Researcher: A tryptophan sits in a β-strand of our target, a putative archaeal transposase, with histidines dotted along the neighbouring sequence.

The target is: MEYKSTRHAKYLCNYHFVWIPKYHRDVLIGDVAEYTKEVLKSIAEELGCEIIALEVMPDHIHLFVNCPPRYSPSYLANYFKGKSARLVLKKFPELRKHTEGKTLYQKLPCINSW

The starting minibinder is: MSAEVLGIIERDGEVLIIIRVRGFPEEDLRRLAREAERIIERQLRRPYASMRDLGELIAADFLRYVRRLAEALQ

Predicted starting complex, target first:
């Protein structure tokens, strides 16, 4: 008879992600900052991550999360940053004028060699 | 109680800093987050040679703070 040792639930990973874009543009203010927070929280819930701390400042974001070990840090970073940028630019299309058609945070390259 | 820098990735004029933190109580993880914000603000006001240099300066200060907090909690 098998019995119930489920040690997998005890192994969670805490990550601290910091995004600092070039030129330190002050675009994450007011309604944009609030929506960015809402989107990042929604993404964390989608992934089963727990946000320990989230600060959205005009020119950087820091995100401290507790996540299931099945997600690599590069996957998490790309998913949080990419999806949030896409949703923020969809809600605030005027920001595309300030980014010259690029995404809000510049696309991260694939981190395969990390 | 420890932390490890898993990556500092500079591309196209931005930097991503990835740190894995182990073994801290949740209250102390919140203290770490508050200190990280202070470190970022301080380093942004100082000269740095590149975005990679900025990322390395932030990570080094954060790891130093983690070590001090871990020692204080023992």
């Amino acid at each position: 008879m098998e019995y119930k040792s489920t040690r997998h639930a005890k192994y969670l990973c805490n990550y601290h992600f910091v995004w600092i874009p070039k030129y330190h543009r002050d675009v994450l203010i007011g309604d944009v900052a609030e929506y960015t927070k809402e989107v990042l929280k929604s993404i964390a819930e989608e992934l089963g991550c727990e946000i320990i701390a989230l600060e959205v400042m005009p020119d950087h974001i820091h995100l401290f999360v507790n996540c299931p070990p099945r997600y690599s840090p590069s996957y998490l970073a790309n998913y949080f940053k990419g999806k949030s940028a896409r949703l923020v630019l969809k809600k605030f299309p005027e920001l595309r004028k300030h980014t010259e058609g690029k995404t809000l945070y510049q696309k991260l390259p694939c981190i395969n060699s990390w | 109680m420890s932390a490890e820098v898993l990556g500092i990735i500079e591309r196209d004029g931005e930097v991503l800093i990835i740190i894995r933190v182990r073994g801290f109580p949740e209250e102390d993880l919140r203290r770490l987050a508050r200190e990280a914000e202070r470190i970022i603000e301080r380093q942004l006001r100082r000269p740095y040679a590149s975005m990679r240099d900025l990322g390395e300066l932030i990570a080094a200060d954060f790891l130093r703070y983690v070590r001090r907090l871990a020692e204080a909690l023992q």

Modeller: All structures and binding effects here are inferred by computation, not observed. The starting binder has no reliably predicted position on the target.

Researcher: Does the I9T, E26N mutant gain or lose predicted affinity?

Modeller: It loses predicted affinity. Both changes introduce small polar side chains, on the binder's first strand and first helix. Neither design docks convincingly, so contacts offer no explanation.

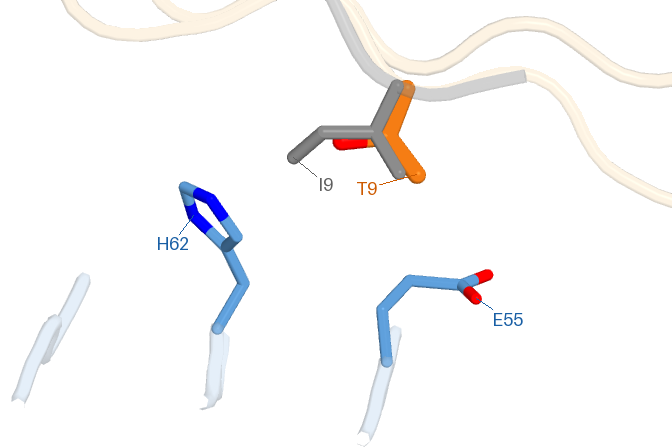
I9T near target Glu55 and His62, with the old binder laid onto the new pose; old side chains are gray, new ones orange and target residues blue. Only one of the repeated predictions is pictured each time, with dashes for its possible hydrogen bonds; the text counts only contacts that most of the models share.

Researcher: Is modelled binding worse or better with R30E and E41R?

Modeller: Much better, most likely. A definite pose emerges. On the binder's first helix, Arg41 forms a salt bridge with target Glu55 and lies against Met57, while Glu30 grazes target Ile52. Replacing a negative charge with a positive one beside Glu55 plausibly helps, though the changes come together. This mutant becomes the working design.

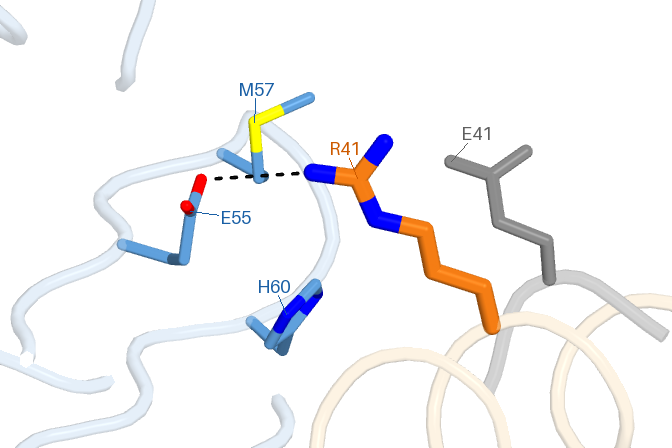
E41R with target Glu55, Met57 and His60.

Researcher: Do I18W and L44F weaken the predicted interaction?

Modeller: Yes, it is predicted to weaken. Trp18, on the binder's second strand, keeps target Phe17 and adds Ala77. Phe44, on the first helix, keeps target Asp59 and His60 and adds Ile20. But binder Ile9 loses target Trp114, so the extra bulk may disturb the fit elsewhere.

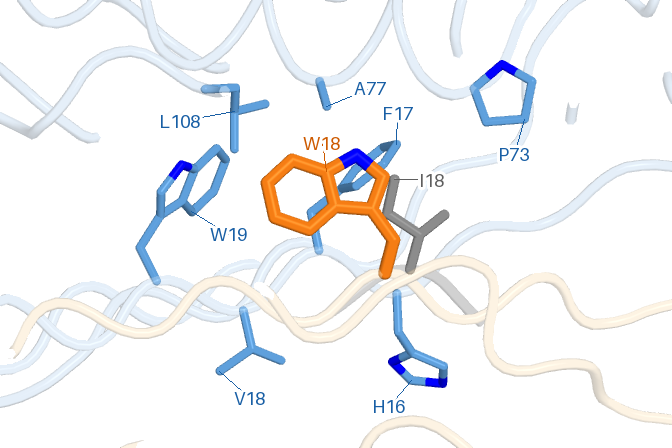
I18W with target Phe17, Trp19 and Ala77.

Researcher: With D28Y, A36L and E37L, is binding expected to be tighter or looser than the working design's?

Modeller: Far looser, by prediction, with no dependable pose. On the first helix, binder Asp28 has no steady contact, Ala36 skims target His16 and His62, and Glu37 hydrogen-bonds to target His60 and His62. Leucine cannot make those bonds, but no single change can be blamed.

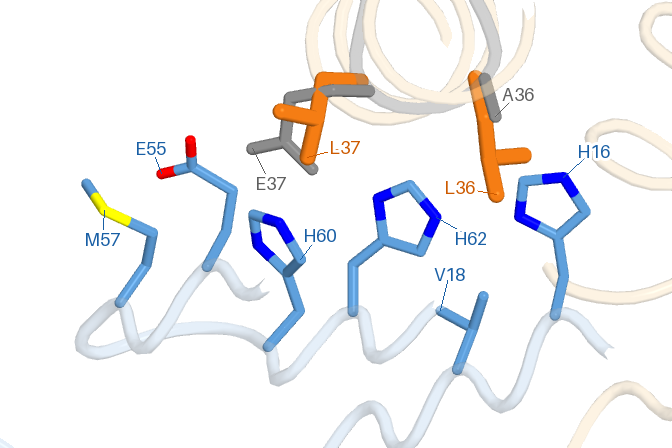
E37L and A36L laid onto the earlier pose, near target His16, His60 and His62.

Researcher: Up, down or flat: predicted binding after R11Y and F62K?

Modeller: Sharply down in the model, and the pose is lost. Binder Arg11, on the first strand, has no lasting contact, whereas Phe62, on the second helix, rests against target His16. Burying a charge in place of that ring may be costly.

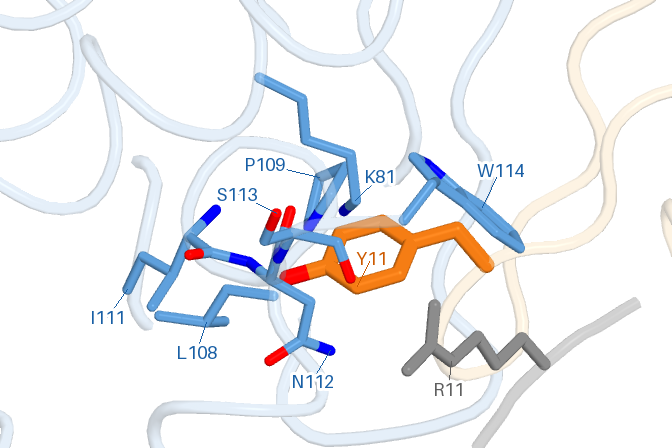
R11Y laid onto the earlier pose, near target Leu108, Pro109 and Trp114.

Researcher: Does E10M with V15L gain or lose computed affinity?

Modeller: It loses much computed affinity, and docking becomes uncertain. Binder Glu10 makes no steady contact, but Val15, on the second strand, packs against target Ile20 and pairs with its backbone. Valine's branching favors strands, so leucine may suit that pairing less.

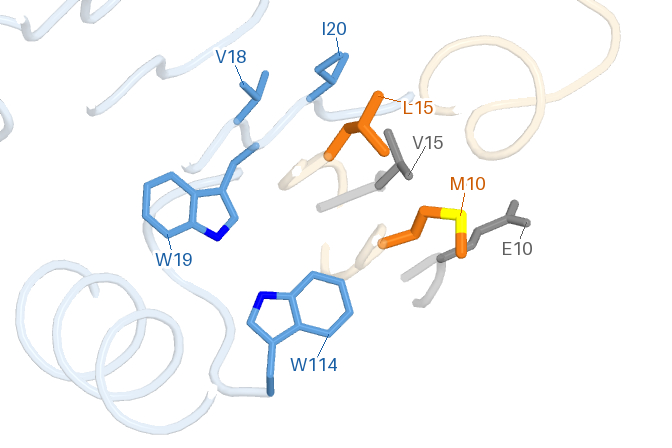
V15L and E10M laid onto the earlier pose, near target Ile20 and Trp114.

Researcher: Does predicted binding get worse or better with R11P, I17M and R41E?

Modeller: Worse, most likely. Binder Pro11 picks up target Pro109, and Met17 preserves isoleucine's packing and backbone bond with target Val18. Binder Glu41, however, gives up target Glu55 and Met57 and only brushes His60. The missing salt bridge is the likeliest cause.

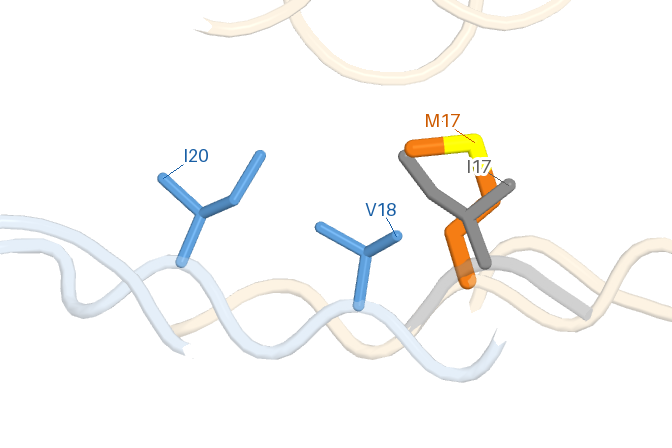
I17M with target Val18 and Ile20.

Researcher: Do D12Q, I17R and F24M weaken the modelled interaction?

Modeller: Yes, the prediction is much weaker, and the pose shifts. In the binder's loops, Gln12 drops a faint contact with target Lys107, and position 24 stays unengaged. Arg17 abandons target Val18 and just reaches Asn112, suggesting that charge fits this greasy strand position poorly. Binder Glu14 gains target Lys107, but binder Leu6 and Ile9 lose their packing.

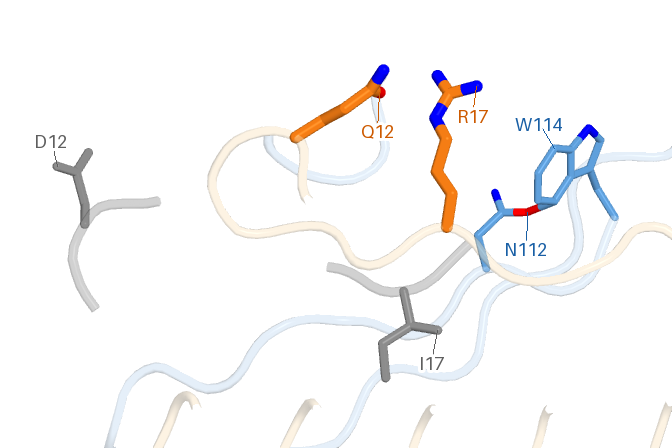
I17R and D12Q near target Asn112 and Trp114, with the old binder laid onto the new pose.

Researcher: Is the R22K, E37Q mutant predicted to bind more tightly or more loosely?

Modeller: Much more loosely, the model says, with no settled pose. Binder Arg22, on the second strand, hardly meets target Leu12 and Cys13. Glutamine at binder position 37 should remove repulsion from target Glu55 and can still hydrogen-bond, so the contacts leave this unexplained.

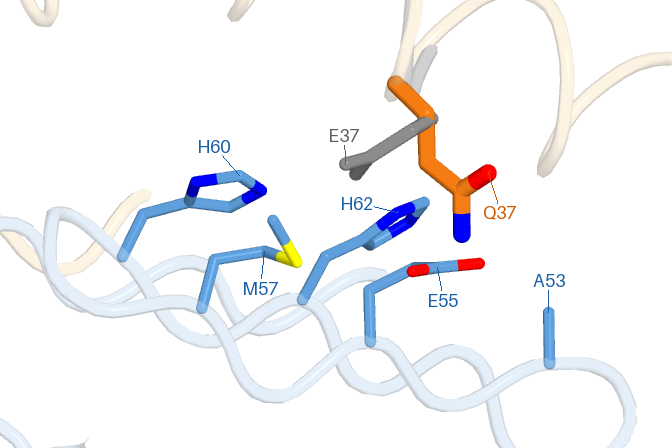
E37Q laid onto the earlier pose, near target Glu55, His60 and His62.

Researcher: Up, down or flat in the model: E14Q, I19P and E26I?

Modeller: Far down in predicted binding, without a reliable pose. Binder Glu14 forms a salt bridge with target Lys81, Ile19 pairs with the backbone of target His16, and Glu26 touches target His8. Glutamine lacks the charge and proline lacks a backbone NH, so either could undermine the second strand's hold.

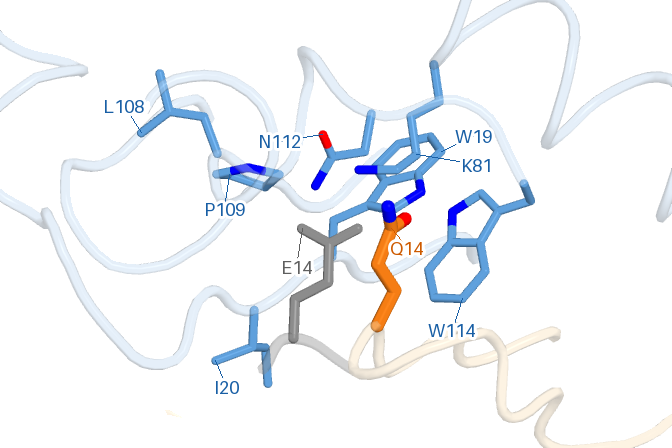
E14Q laid onto the earlier pose, near target Trp19 and Lys81.

Researcher: Do G13Q and L29S gain or lose predicted affinity?

Modeller: They lose a great deal of predicted affinity, and the pose too. Binder Gly13, in a loop, bonds to the backbone of target Lys22 and may need glycine's flexibility. Leu29, on the first helix, covers target Asn14, Ile52 and Phe64, a largely nonpolar patch that serine would probably leave unfilled.

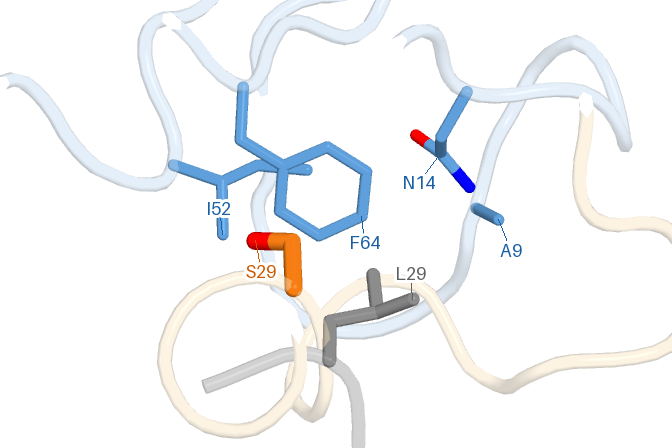
L29S laid onto the earlier pose, near target Asn14, Ile52 and Phe64.

Researcher: Is expected binding worse or better with L16Y, V21P and E26Y?

Modeller: Much worse, most likely, and placement is uncertain. Binder Leu16 leans on target Trp19, and Val21 pairs with the backbone of target Asn14. Proline could break that pairing, while the tyrosines may crowd target Trp19 and His8.

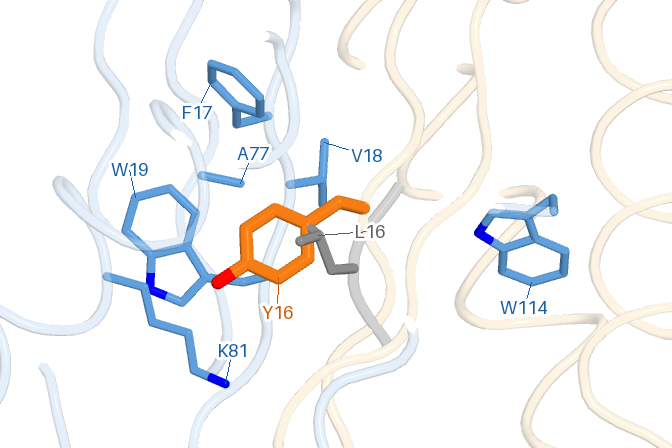
L16Y with target Phe17, Trp19 and Lys81.

Researcher: Do V15Y, E26W and E37Y weaken the computed interaction?

Modeller: Yes, it is computed to weaken greatly, leaving no trustworthy pose. Large rings replace the binder residues that meet target Ile20, His8 and the His60 and His62 pair, respectively. Crowding is plausible, though its source is unclear.

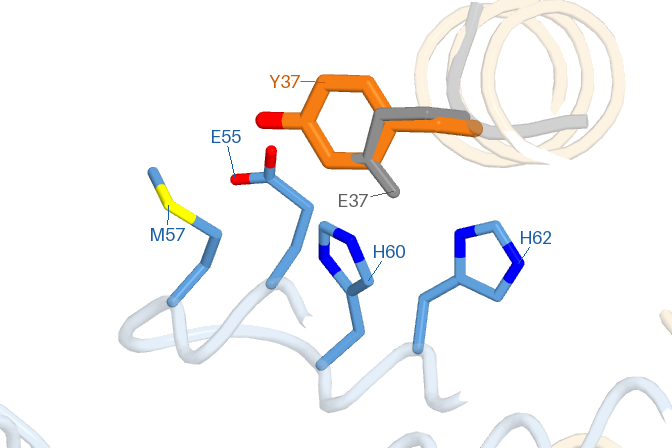
E37Y laid onto the earlier pose, near target Glu55, His60 and His62.

Researcher: Would I18K with R22Y bind more tightly or more loosely in the model?

Modeller: Far more loosely, as modelled. Binder Lys18 leaves target Phe17 for Trp114, and Tyr22 lacks even arginine's faint contacts. Binder Leu16 also loses target Trp19, and Ile9 loses Trp114. A charge seems a poor partner for this aromatic face.

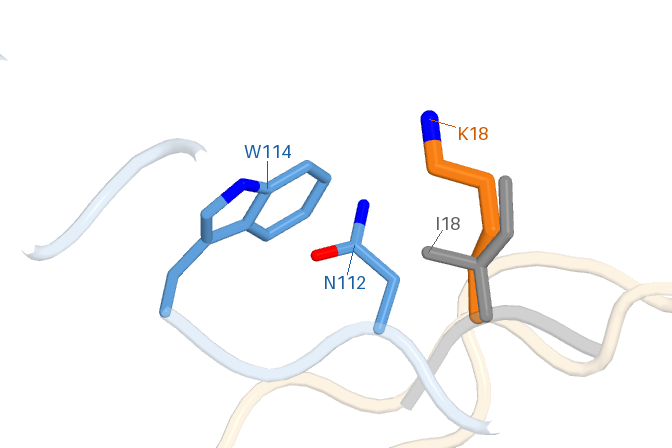
I18K near target Asn112 and Trp114, with the old binder laid onto the new pose.

Researcher: Up, down or flat: predicted binding after R11E, E37K and M51K?

Modeller: About flat in the prediction. Binder Glu11 grazes target Leu108 and Pro109. Lys37 removes the like-charge pairing with target Glu55 but forfeits the histidine bonds. On the second helix, Lys51 retains methionine's contact with target Ile20 and bonds to the backbone of Pro21 and Lys22. Gains and losses may cancel, so the working design stays.

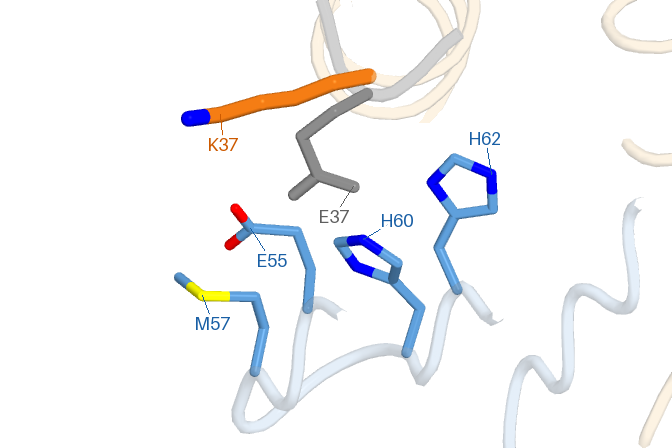
E37K with target Glu55, His60 and His62.

Researcher: Does the E37K, R41E, M51K mutant gain or lose modelled affinity?

Modeller: It loses modelled affinity heavily and has no secure pose. The previous mutant tolerates both lysines, which points to losing binder Arg41's bridge to target Glu55. Binder position 11 also differs between them, so that remains an inference.

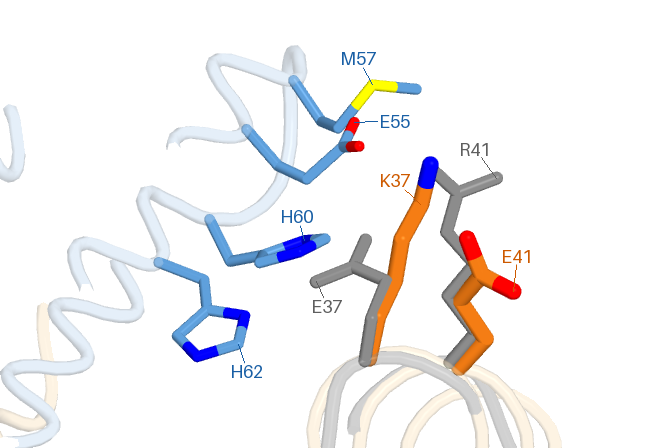
E37K and R41E laid onto the earlier pose, near target Glu55 and Met57.

Researcher: Is predicted binding worse or better with V21L and F62I?

Modeller: Much worse, most likely, with docking unresolved. Both changes stay hydrophobic, but leucine may disturb the strand pairing at target Asn14, and isoleucine lacks the flat ring that meets target His16. Shape appears to matter.

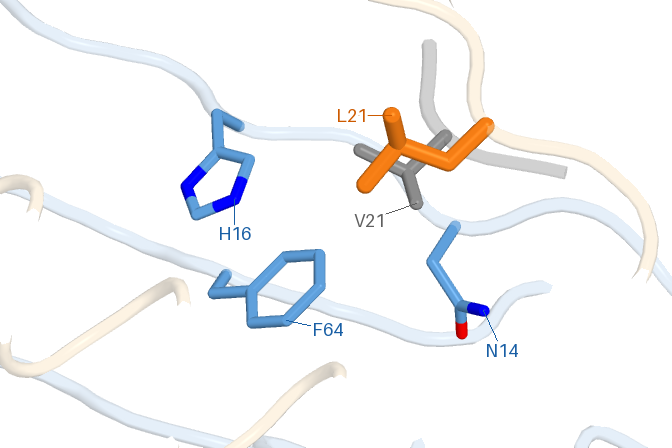
V21L laid onto the earlier pose, near target Asn14, His16 and Phe64.

Researcher: Do R11F, A36Y and E37S weaken the predicted interaction?

Modeller: No, it is predicted to be essentially unaffected. Binder Phe11 meets target Gln106 and Pro109, Tyr36 covers target His16, Val18 and His62, and Ser37 hydrogen-bonds to target Glu55 and His62. Binder Asp12 gains a salt bridge with target Lys102, but Ala33 loses target Phe64 and Leu44 loses target His60, perhaps offsetting the gains. These changes are not kept.

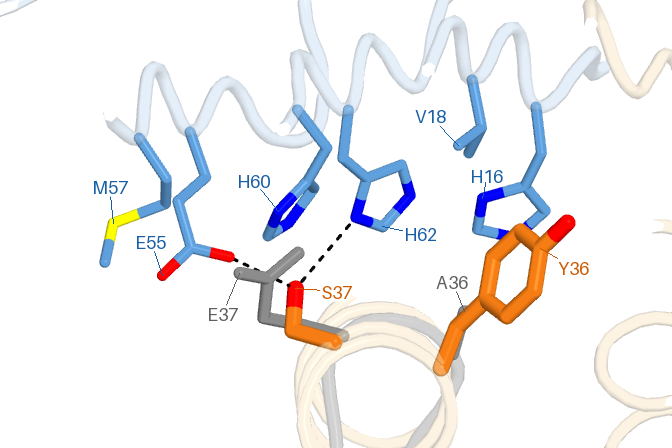
E37S and A36Y with target His16, Val18, Glu55 and His62.

Researcher: With E27R, A36L and F62Y, is expected binding tighter or looser?

Modeller: Tighter than the working design's, by prediction. Binder Leu36 packs against target His16 and His62, which alanine only skims. Tyr62 keeps the ring contact with target His16 and adds a hydrogen bond. Binder Ile19 now packs there too, although Leu44 loses target His60. Position 27 stays unengaged. Fuller enclosure of His16 probably helps, but no change is isolated. All three are kept.

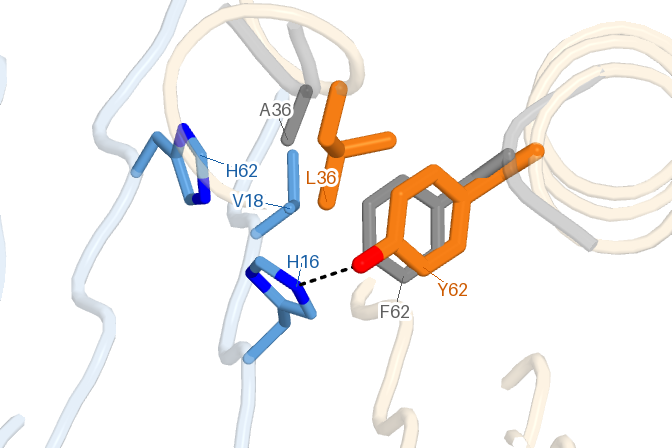
A36L and F62Y with target His16, Val18 and His62.

Researcher: Which design is best overall?

Modeller: That last mutant, predicted to bind far better than the start. It carries E27R, R30E, A36L, E41R and F62Y, and its Glu30 now forms a salt bridge with target Arg7.

Its sequence is: MSAEVLGIIERDGEVLIIIRVRGFPERDLERLARELERIIRRQLRRPYASMRDLGELIAADYLRYVRRLAEALQ

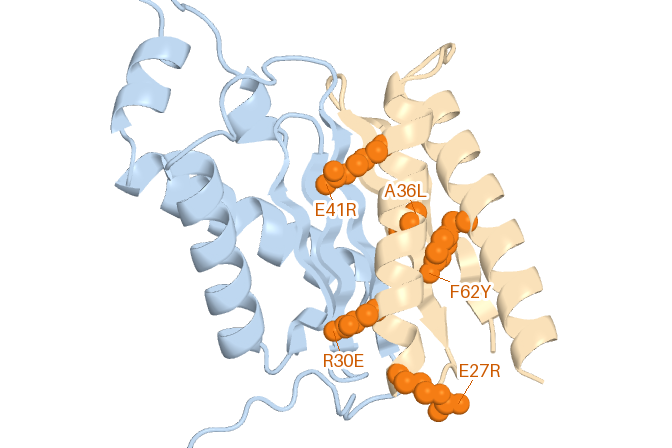
The final complex, with the target pale blue, the binder pale orange and side chains that differ from the start as orange spheres.

Researcher: What does this target want from a binder?

Modeller: The predictions favor extending its β-sheet, with binder Gly13, Val15, Ile17, Ile19 and Val21 pairing along the target backbone from Lys22 to Asn14. They favor moderate hydrophobic side chains at binder positions 16 and 18, against target Trp19 and Phe17, and at 29, against target Ile52 and Phe64. Around target His16, they favor binder Leu36 and an aromatic at 62, preferably tyrosine. Binder Arg41, Glu14 and Glu30 supply opposite charges to target Glu55, Lys81 and Arg7, while position 37 tolerates lysine or serine in some combinations.

Although the changes always come in groups, the predictions argue against proline, charge or extra bulk at the pairing strand's hydrophobic positions, a small polar residue at binder position 29, losing the ring at 62, and an acid at 41.